The starting design is an antibody Fv whose heavy and light loops lie across strands and loops of the Arp2/3 complex 41 kDa subunit from Rhabditida. Every structure and every claim about binding here comes from computation, and none from measurement.

Target: MVQASVSPPVPHWELGIGSIACHAWNKDRTQIAVSPSNNEIHIFEKSGDCWRSIHILTEHDLLITGIDWAPDTNRIVSCSHDKNAFVWTFDPKQGQWKPELVWIRTKSGSNLCKVVTKRK

Starting design: VH: QVQLQESGPGLVKPSETLSLTCAVSGYPINSRSVLGWIRQPPGKGLEWIGSILSSGTAYYNPSLKSRVTISVDTSKNQFSLKLSSVTAADTAVYYCAGIDERTRSPLNWGQGTLVTVSS VL: QSVLTQPPSVSAAPGQKVTISCSGSSSNIGSNGVSWYQQLPGTAPKRLIYDSSSRPSGIPDRFSGSKSGTSATLGITGLQTGDEADYYCGTDDGDHNLVFGGGTKLEIK

This is the structural model for those sequences.
């Protein structure tokens, strides 16, 4: 039984979106970032017994291929088939996630949010 | 319409630092902006010097990396180039450019400014 | 020497067609889209083609681009005297470095 070594299960039915291509939990597991197999990232927050969409992040042009949520900095990293990554920082004054562009190296594969996250 | 304009001294002495500024107009430098410098020695081809993202992350031509600094100032809507320890081989037309972030290709080019390295 | 190899010059008569080649490697052209630039005498370069075969708005369809393996080709049909210029290919080398070919001078005659 391997329940303690893995991320919490994604609550698909409670989020009300279609298939989920990738996801990441924040540090306290109070919020989840998910991409429903498109170019969007949806941030959901648990409120009582329900999940509520509180943000939609829309900077990528193509399918999101990875999401990671850095627990120490509370930054989100997203990667896409558009060969770009964004590092997202929450601006509490505006109540919005603000993106910063990062280029992904193409010779090492179009991939890894974890590689971008380790550099940030 | 995005426009870019280089400015700086047209003559630089050997061993000194070449310093150029590019003013961007028609579009504010934002989180998706990628900005670059390209040079062209007289009668020769194009050479990419480096690019900078609005975050301050810069990528430099490995052959120039030890001598190059590119900076961005979003409050002035400008970015700059410094090239240290210049020689006659650094004589060129210097272009600033807006780089298409989706294709990683220069798109908007300044007019270019000739910088001559001479005693 | 240029990372990307282009012929130094090509020539043709008005109304004819030319192709300009750009040869690279698996890490640059093989992994990334190719752009093409026209540089008229005394002017800054202008992007003709991006992503190997796409034309920006305002570029006539007599300019075309293609890529196969580690090589790219710019095609120009219906040559006009105003097409006399230097032509450069460019791409990402796979490691965030932008690289250009050495340039090809197109002479109309």
């Amino acid at each position: 039984m391997v329940q303690a070594s893995v991320s919490p299960p994604v609550p698909h039915w409670e989020l009300g979106i279609g298939s989920i291509a990738c996801h990441a939990w924040n540090k306290d597991r109070t919020q989840i970032a998910v991409s429903p197999s498109n170019n969007e990232i949806h941030i959901f927050e648990k409120s009582g017994d329900c999940w509520r969409s509180i943000h939609i992040l829309t900077e990528h042009d193509l399918l999101i291929t990875g999401i990671d949520w850095a627990p120490d900095t509370n930054r989100i990293v997203s990667c896409s088939h558009d060969k770009n990554a964004f590092v997202w920082t929450f601006d509490p004054k505006q109540g919005q996630w603000k993106p910063e562009l990062v280029w992904i190296r193409t010779k090492s594969g179009s991939n890894l949010c974890k590689v971008v996250t380790k550099r940030k | 319409q995005v426009q870019l304009q280089e400015s700086g001294p047209g003559l630089v002495k050997p061993s000194e630092t070449l310093s150029l500024t590019c003013a961007v107009s028609g579009y504010p430098i934002n989180s998706r902006s990628v900005l670059g410098w390209i040079r062209q020695p007289p009668g020769k081809g194009l050479e990419w010097i480096g690019s900078i993202l609005s975050s301050g992350t810069a990528y430099y031509n490995p052959s120039l990396k030890s001598r190059v600094t590119i900076s961005v100032d979003t409050s002035k809507n400008q970015f700059s180039l410094k090239l240290s320890s210049v020689t006659a081989a650094d004589t060129a037309v210097y272009y600033c450019a807006g780089i298409d972030e989706r294709t990683r290709s220069p798109l908007n080019w300044g007019q270019g400014t000739l910088v001559t390295v001479s005693s | 020497q240029s990372v990307l190899t282009q012929p130094p010059s090509v020539s043709a008569a008005p109304g004819q067609k030319v192709t300009i080649s750009c040869s690279g490697s698996s890490s640059n052209i093989g992994s990334n889209g190719v752009s093409w630039y026209q540089q008229l005498p005394g002017t800054a370069p202008k992007r003709l083609i991006y992503d190997s075969s796409s034309r920006p708005s305002g570029i006539p369809d007599r300019f075309s681009g293609s890529k196969s393996g580690t090589s790219a080709t710019l095609g120009i049909t219906g040559l006009q005297t105003g097409d006399e210029a230097d032509y450069y290919c460019g791409t990402d080398d796979g490691d965030h470095n932008l690289v250009f070919g050495g340039g090809t001078k197109l002479e109309i005659k």

Numbering is sequential along each chain. Binder residues are marked heavy or light, and unmarked residues are the target's. Heavy Val34, Ser51, Tyr59 and Ile99 gather around Trp103, while heavy Arg32 and Arg102 meet an acidic loop bearing Glu59 and Asp61. Light CDR3 follows the stretch from Trp103 to Lys107. Each trial is compared with the best design so far, called the reference.

What do heavy Ile52→Val and Tyr59→Leu do in CDR2? The isoleucine has no steady contact, and the tyrosine rests on Trp103. The variant is expected to be a stronger binder and becomes the reference. Heavy Leu59 keeps the contact, heavy Val52 grazes Trp103, and heavy Leu53 and Thr57 now pack there as heavy Val34 and Ile99 withdraw. The smaller side chains may let CDR2 settle around the indole ring.

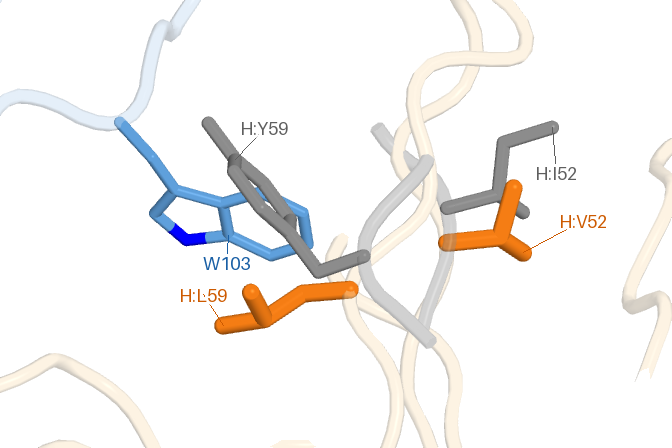
Heavy Tyr59→Leu and Ile52→Val beside Trp103, with old side chains gray, new ones orange and target residues blue. Here and below, any dashes link polar atoms that lie close in one sampled model; a bond that most other predictions lack is treated as absent in the text.

How about heavy Val52→Pro with light Asp95→Ser? The valine brushes Trp103, and the aspartate, in CDR3, forms a salt bridge with Arg105. Computed binding goes down sharply, and the model cannot place the binder reliably. Proline may distort CDR2, or the missing charge may be responsible.

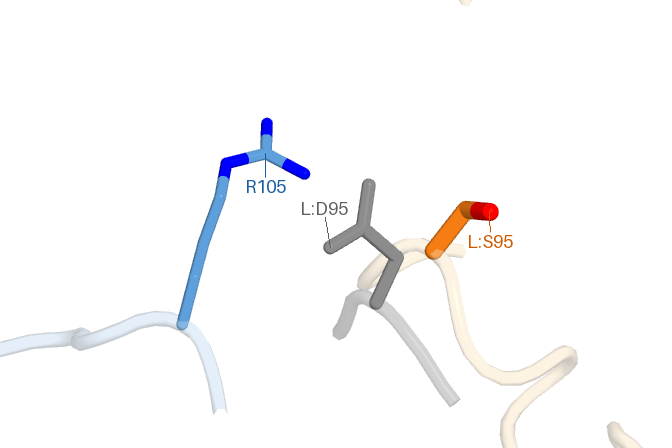
Light Asp95→Ser near Arg105, laid onto the reference pose.

What follows from heavy Arg102→Phe and light Ser31→Glu? The CDR3 arginine pairs with Asp61, and the CDR1 serine's backbone hydrogen-bonds to Lys83. Predicted affinity decreases greatly. With the pose uncertain, we can only suspect that phenylalanine makes a poor neighbor for an acidic loop.

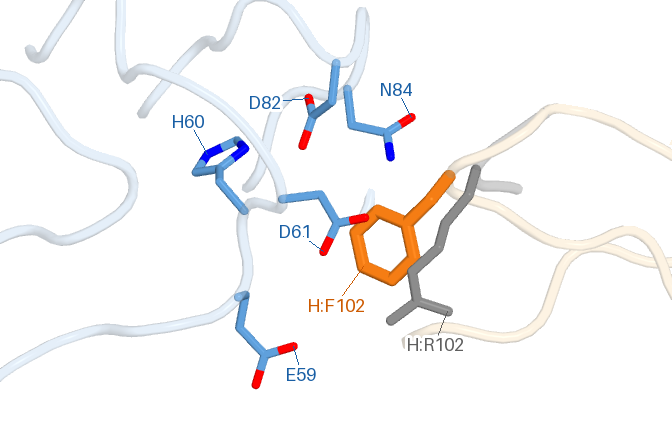
Heavy Arg102→Phe with Glu59, His60, Asp61, Asp82 and Asn84.

And heavy Ser31→Asn together with light Asp95→Arg? This CDR1 serine lies against Glu100 and hydrogen-bonds to the backbone at Pro99 and Leu101, while the aspartate pairs with Arg105. The variant comes out far behind in the prediction, without a dependable pose. Arginine facing Arg105 would likely be repelled, though asparagine could also crowd the strand.

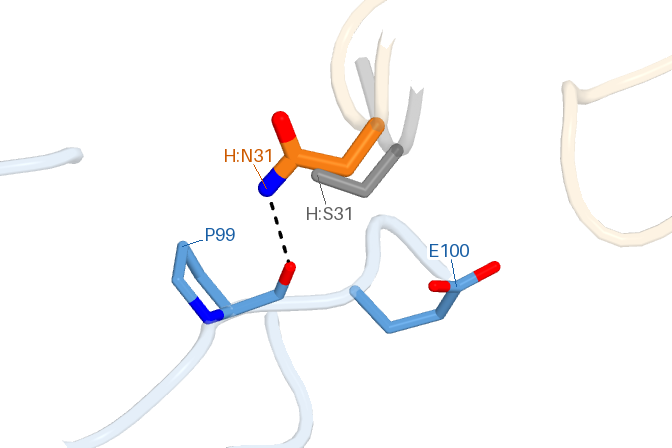
Heavy Ser31→Asn beside Pro99 and Glu100.

What happens with heavy Arg32→Asn and Leu53→Val? The arginine bonds to Glu59 through both charge and backbone and leans on Phe86; the leucine covers Leu101, Val102 and Trp103. The pair is expected to reduce affinity severely, and again no trustworthy pose emerges. Both replacements are shorter, so lost reach, along with lost charge, is a plausible cause.

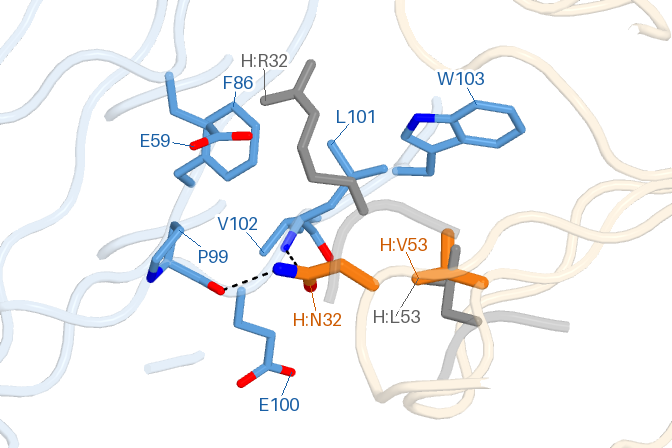
Heavy Arg32→Asn and Leu53→Val with Glu59, Phe86 and the stretch from Pro99 to Trp103.

Where do heavy Val34→Ile, Ser55→Asp and Glu101→Arg lead? The valine only skims Leu101 and Trp103, and the serine has no lasting partner. The CDR3 glutamate touches Leu101 and bonds through its backbone to Asn84. Predicted affinity increases, and all three edits carry forward. Heavy Ile34 packs against Leu101 and Trp103, and heavy Asp55 pairs with Lys120 despite lying near Glu100. Heavy Arg101 forms a salt bridge with Glu59, while heavy Arg102 lets go of Asp61. Fuller packing and better matched charges probably share the credit.

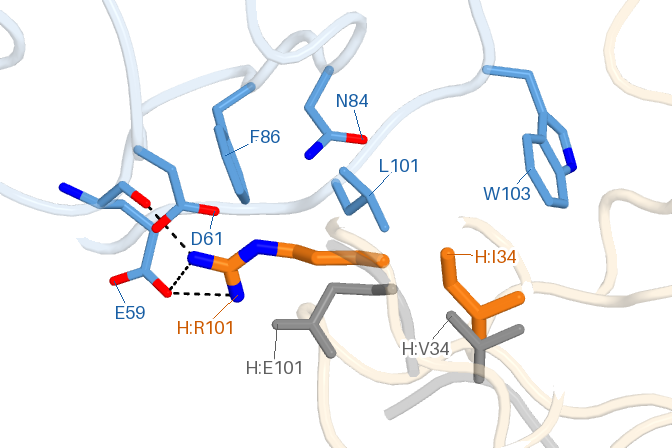
Heavy Glu101→Arg and Val34→Ile with Glu59, Asp61, Asn84, Phe86, Leu101 and Trp103.

What of heavy Leu35→Trp, heavy Thr57→Ser and light His96→Pro? The leucine makes no steady contact, the threonine packs and hydrogen-bonds at Trp103, and the histidine does both at Ile104. Computed binding goes up, making this the reference. Heavy Trp35 stays off the target, heavy Ser57 retains the backbone bond, and light Pro96 just grazes Trp103 and Ile104. Light Gly94 regains the starting design's backbone bonds to Thr106 and Lys107, perhaps because proline steadies the loop.

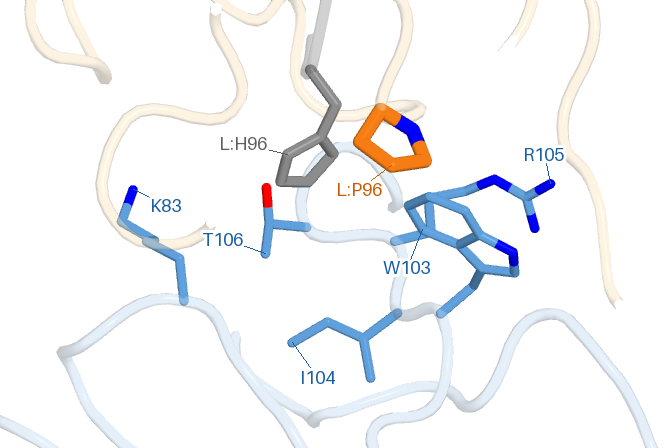
Light His96→Pro with Lys83 and the stretch from Trp103 to Thr106.

How do heavy Asp55→Ser, heavy Arg101→Tyr and light Asp95→Glu fare? The aspartates pair with Lys120 and with Arg105 and Lys107, respectively, and the arginine now bridges Glu59 and Asp61. A weaker binder is expected. Light Glu95 preserves its salt bridges, but heavy Ser55 rests on Glu100 and heavy Tyr101 on Asn84 and Leu101. Their lost charge pairs are the likely cost, even though heavy Arg102 returns to Asp61.

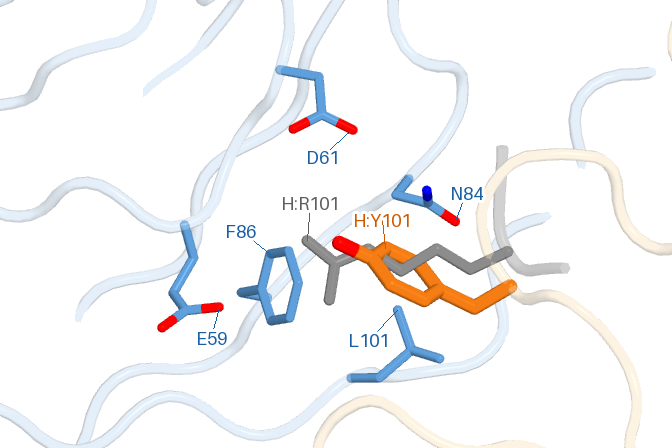
Heavy Arg101→Tyr with Glu59, Asp61, Asn84, Phe86 and Leu101.

What comes of heavy Ser51→Ala, heavy Arg102→Lys and light Gly94→Tyr? The serine touches Trp103, the arginine brushes Asp82 and Asn84, and the glycine bonds to the backbone of Thr106 and Lys107. This variant falls behind in the prediction. The heavy contacts change little, but light Tyr94 exchanges the backbone bonds for packing on Lys107, and light Asp95 loses its salt bridges. The bulky ring may push its neighbor out of position.

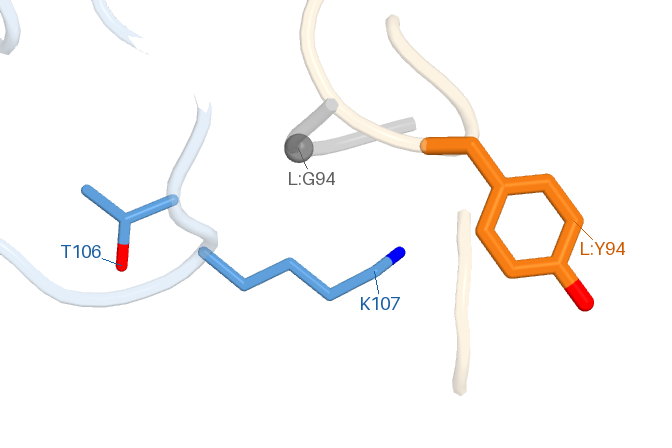
Light Gly94→Tyr beside Thr106 and Lys107.

Suppose we make heavy Ser31→Trp, Ile34→Val and Arg101→His? The serine bonds along the strand from Pro99 to Leu101, the isoleucine spans Leu101 and Trp103, and the arginine holds Glu59 and Asp61. Predicted affinity decreases steeply. Heavy Trp31 loses the hydrogen bond to Pro99, heavy Val34 no longer packs on Leu101, and heavy His101 touches Leu101 instead of the acids. These losses probably add up.

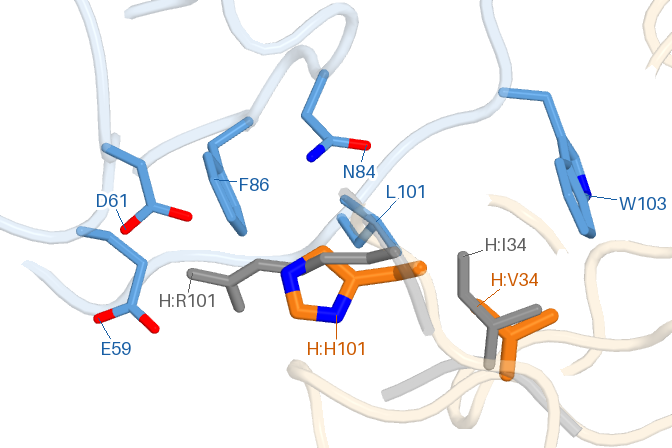
Heavy Arg101→His and Ile34→Val with Glu59, Asp61, Asn84, Phe86, Leu101 and Trp103.

What about heavy Ser57→His with light Ser27→Gly and Gly94→Asp? Heavy Ser57 bonds to Trp103, light Ser27 touches Lys107, and light Gly94 pairs with the target's backbone. Computed binding is about unchanged, so the reference stands. The histidine keeps its bond, light Gly27 loses contact, and light Asp94 packs on Lys107 without the backbone bonds. Light Asp95 releases Lys107 but keeps Arg105, and a new salt bridge from light Asp92 to Lys83 may compensate.

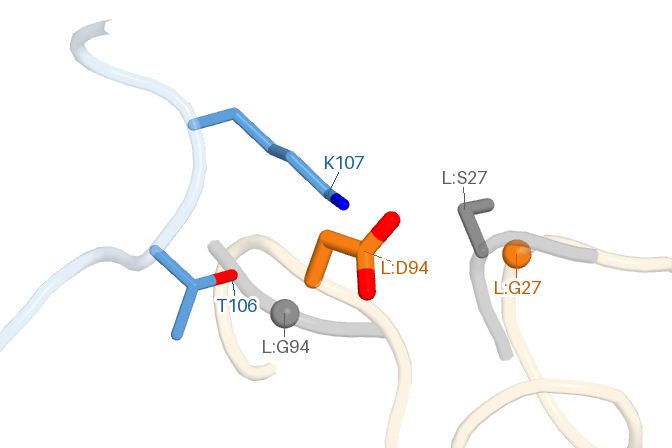
Light Gly94→Asp and Ser27→Gly near Thr106 and Lys107.

What results from heavy Ile34→Val, heavy Leu53→Gln and light Asp93→Ile? Both heavy residues cover Leu101 and Trp103, the leucine also reaching Val102, while the aspartate skims Lys107. The variant is expected to be a much weaker binder. The pose shifts, with heavy Gln53 bonding to the Leu101 backbone and light Ile93 landing on Trp103. Heavy Val34 leaves Leu101, and light Ser31 and Asn32 lose Lys83. Thinner hydrophobic cover may have let the binder slide.

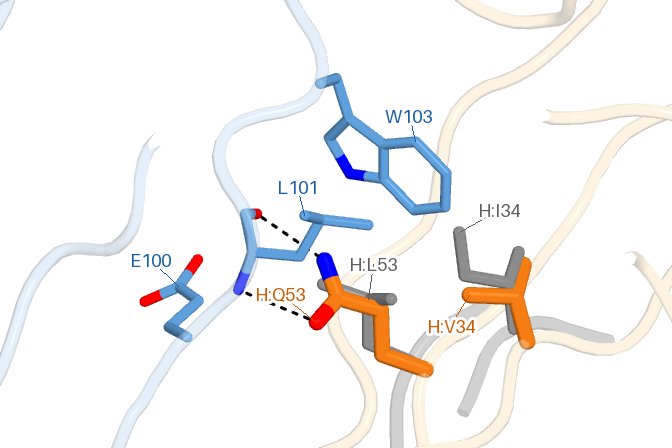
Heavy Leu53→Gln and Ile34→Val with Glu100, Leu101 and Trp103, the reference laid onto the variant's pose.

How does the interface take heavy Ser57→Asn, heavy Arg101→Trp and light Ser27→Tyr? The serines contact Trp103 and Lys107, respectively, and the arginine pairs with Glu59 and Asp61. Computed binding goes down. Both serine replacements keep their partners, whereas heavy Trp101 packs on Asn84, Phe86 and Leu101. As with tyrosine and histidine here, ring packing seems a poor trade for the salt bridges.

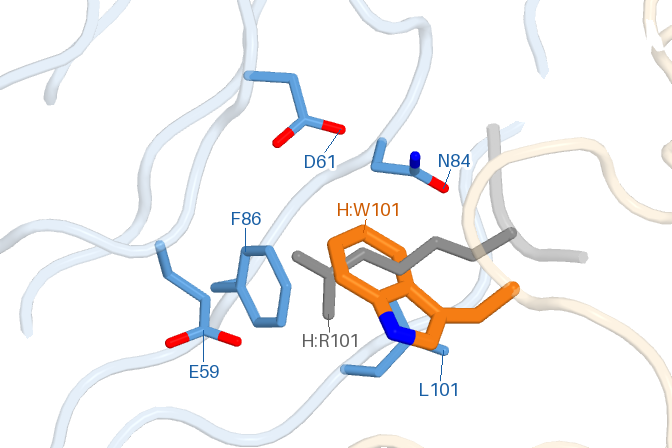
Heavy Arg101→Trp with Glu59, Asp61, Asn84, Phe86 and Leu101.

And what do heavy Ile34→Val, heavy Leu59→Tyr and light Gly33→Asp bring? The isoleucine and leucine both lie on Trp103, the former also on Leu101; the glycine has no steady contact. The edits are expected to reduce affinity. Light Asp33 finds no partner, and heavy Val34 again misses Leu101. Heavy Tyr59 gains a bond to the Trp103 backbone, but heavy Ser57 loses its own and heavy Leu53 leaves Val102, suggesting a looser fit.

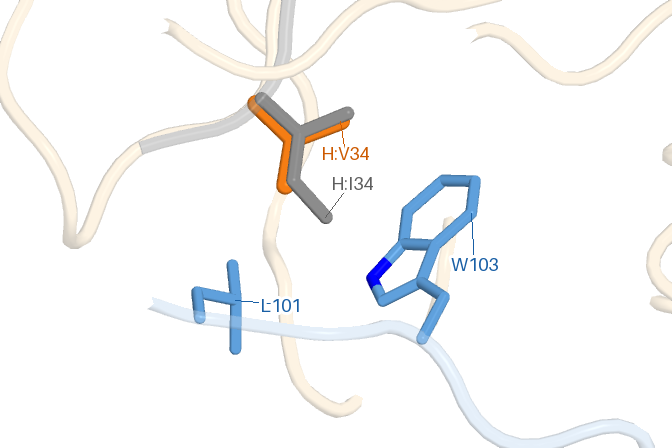
Heavy Ile34→Val beside Leu101 and Trp103.

The best design overall comes from the seventh trial, carrying heavy Val34→Ile, Leu35→Trp, Ile52→Val, Ser55→Asp, Thr57→Ser, Tyr59→Leu and Glu101→Arg, plus light His96→Pro. It comes out far ahead of the start in the prediction, with moderate confidence in its interface.

Final design: VH: QVQLQESGPGLVKPSETLSLTCAVSGYPINSRSIWGWIRQPPGKGLEWIGSVLSDGSALYNPSLKSRVTISVDTSKNQFSLKLSSVTAADTAVYYCAGIDRRTRSPLNWGQGTLVTVSS VL: QSVLTQPPSVSAAPGQKVTISCSGSSSNIGSNGVSWYQQLPGTAPKRLIYDSSSRPSGIPDRFSGSKSGTSATLGITGLQTGDEADYYCGTDDGDPNLVFGGGTKLEIK

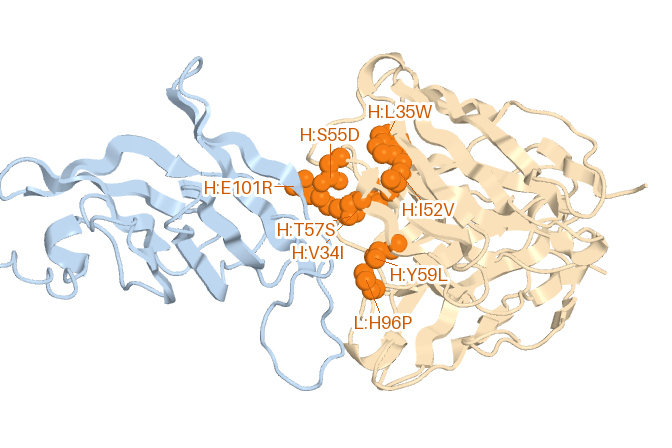
The whole final complex, with the target pale blue, the binder pale orange and side chains that differ from the start as orange spheres.

What, then, does this target want? Since edits always came in groups, each preference is an inference. The predictions favor aliphatic cover over Leu101 and Trp103, supplied by heavy Ile34, Leu53 and Leu59, with a small heavy Ser31 bonding along the neighboring strand. They favor arginines at heavy 32 and 101 facing the acidic loop, an acid at light 95 facing Arg105, and possibly another at heavy 55 for Lys120. Heavy 57 and light 27 appear more tolerant. The changes to avoid are shrinking heavy 34, shortening or adding polarity to heavy 53, putting rings at heavy 101 or light 94, and removing or reversing the charge at light 95.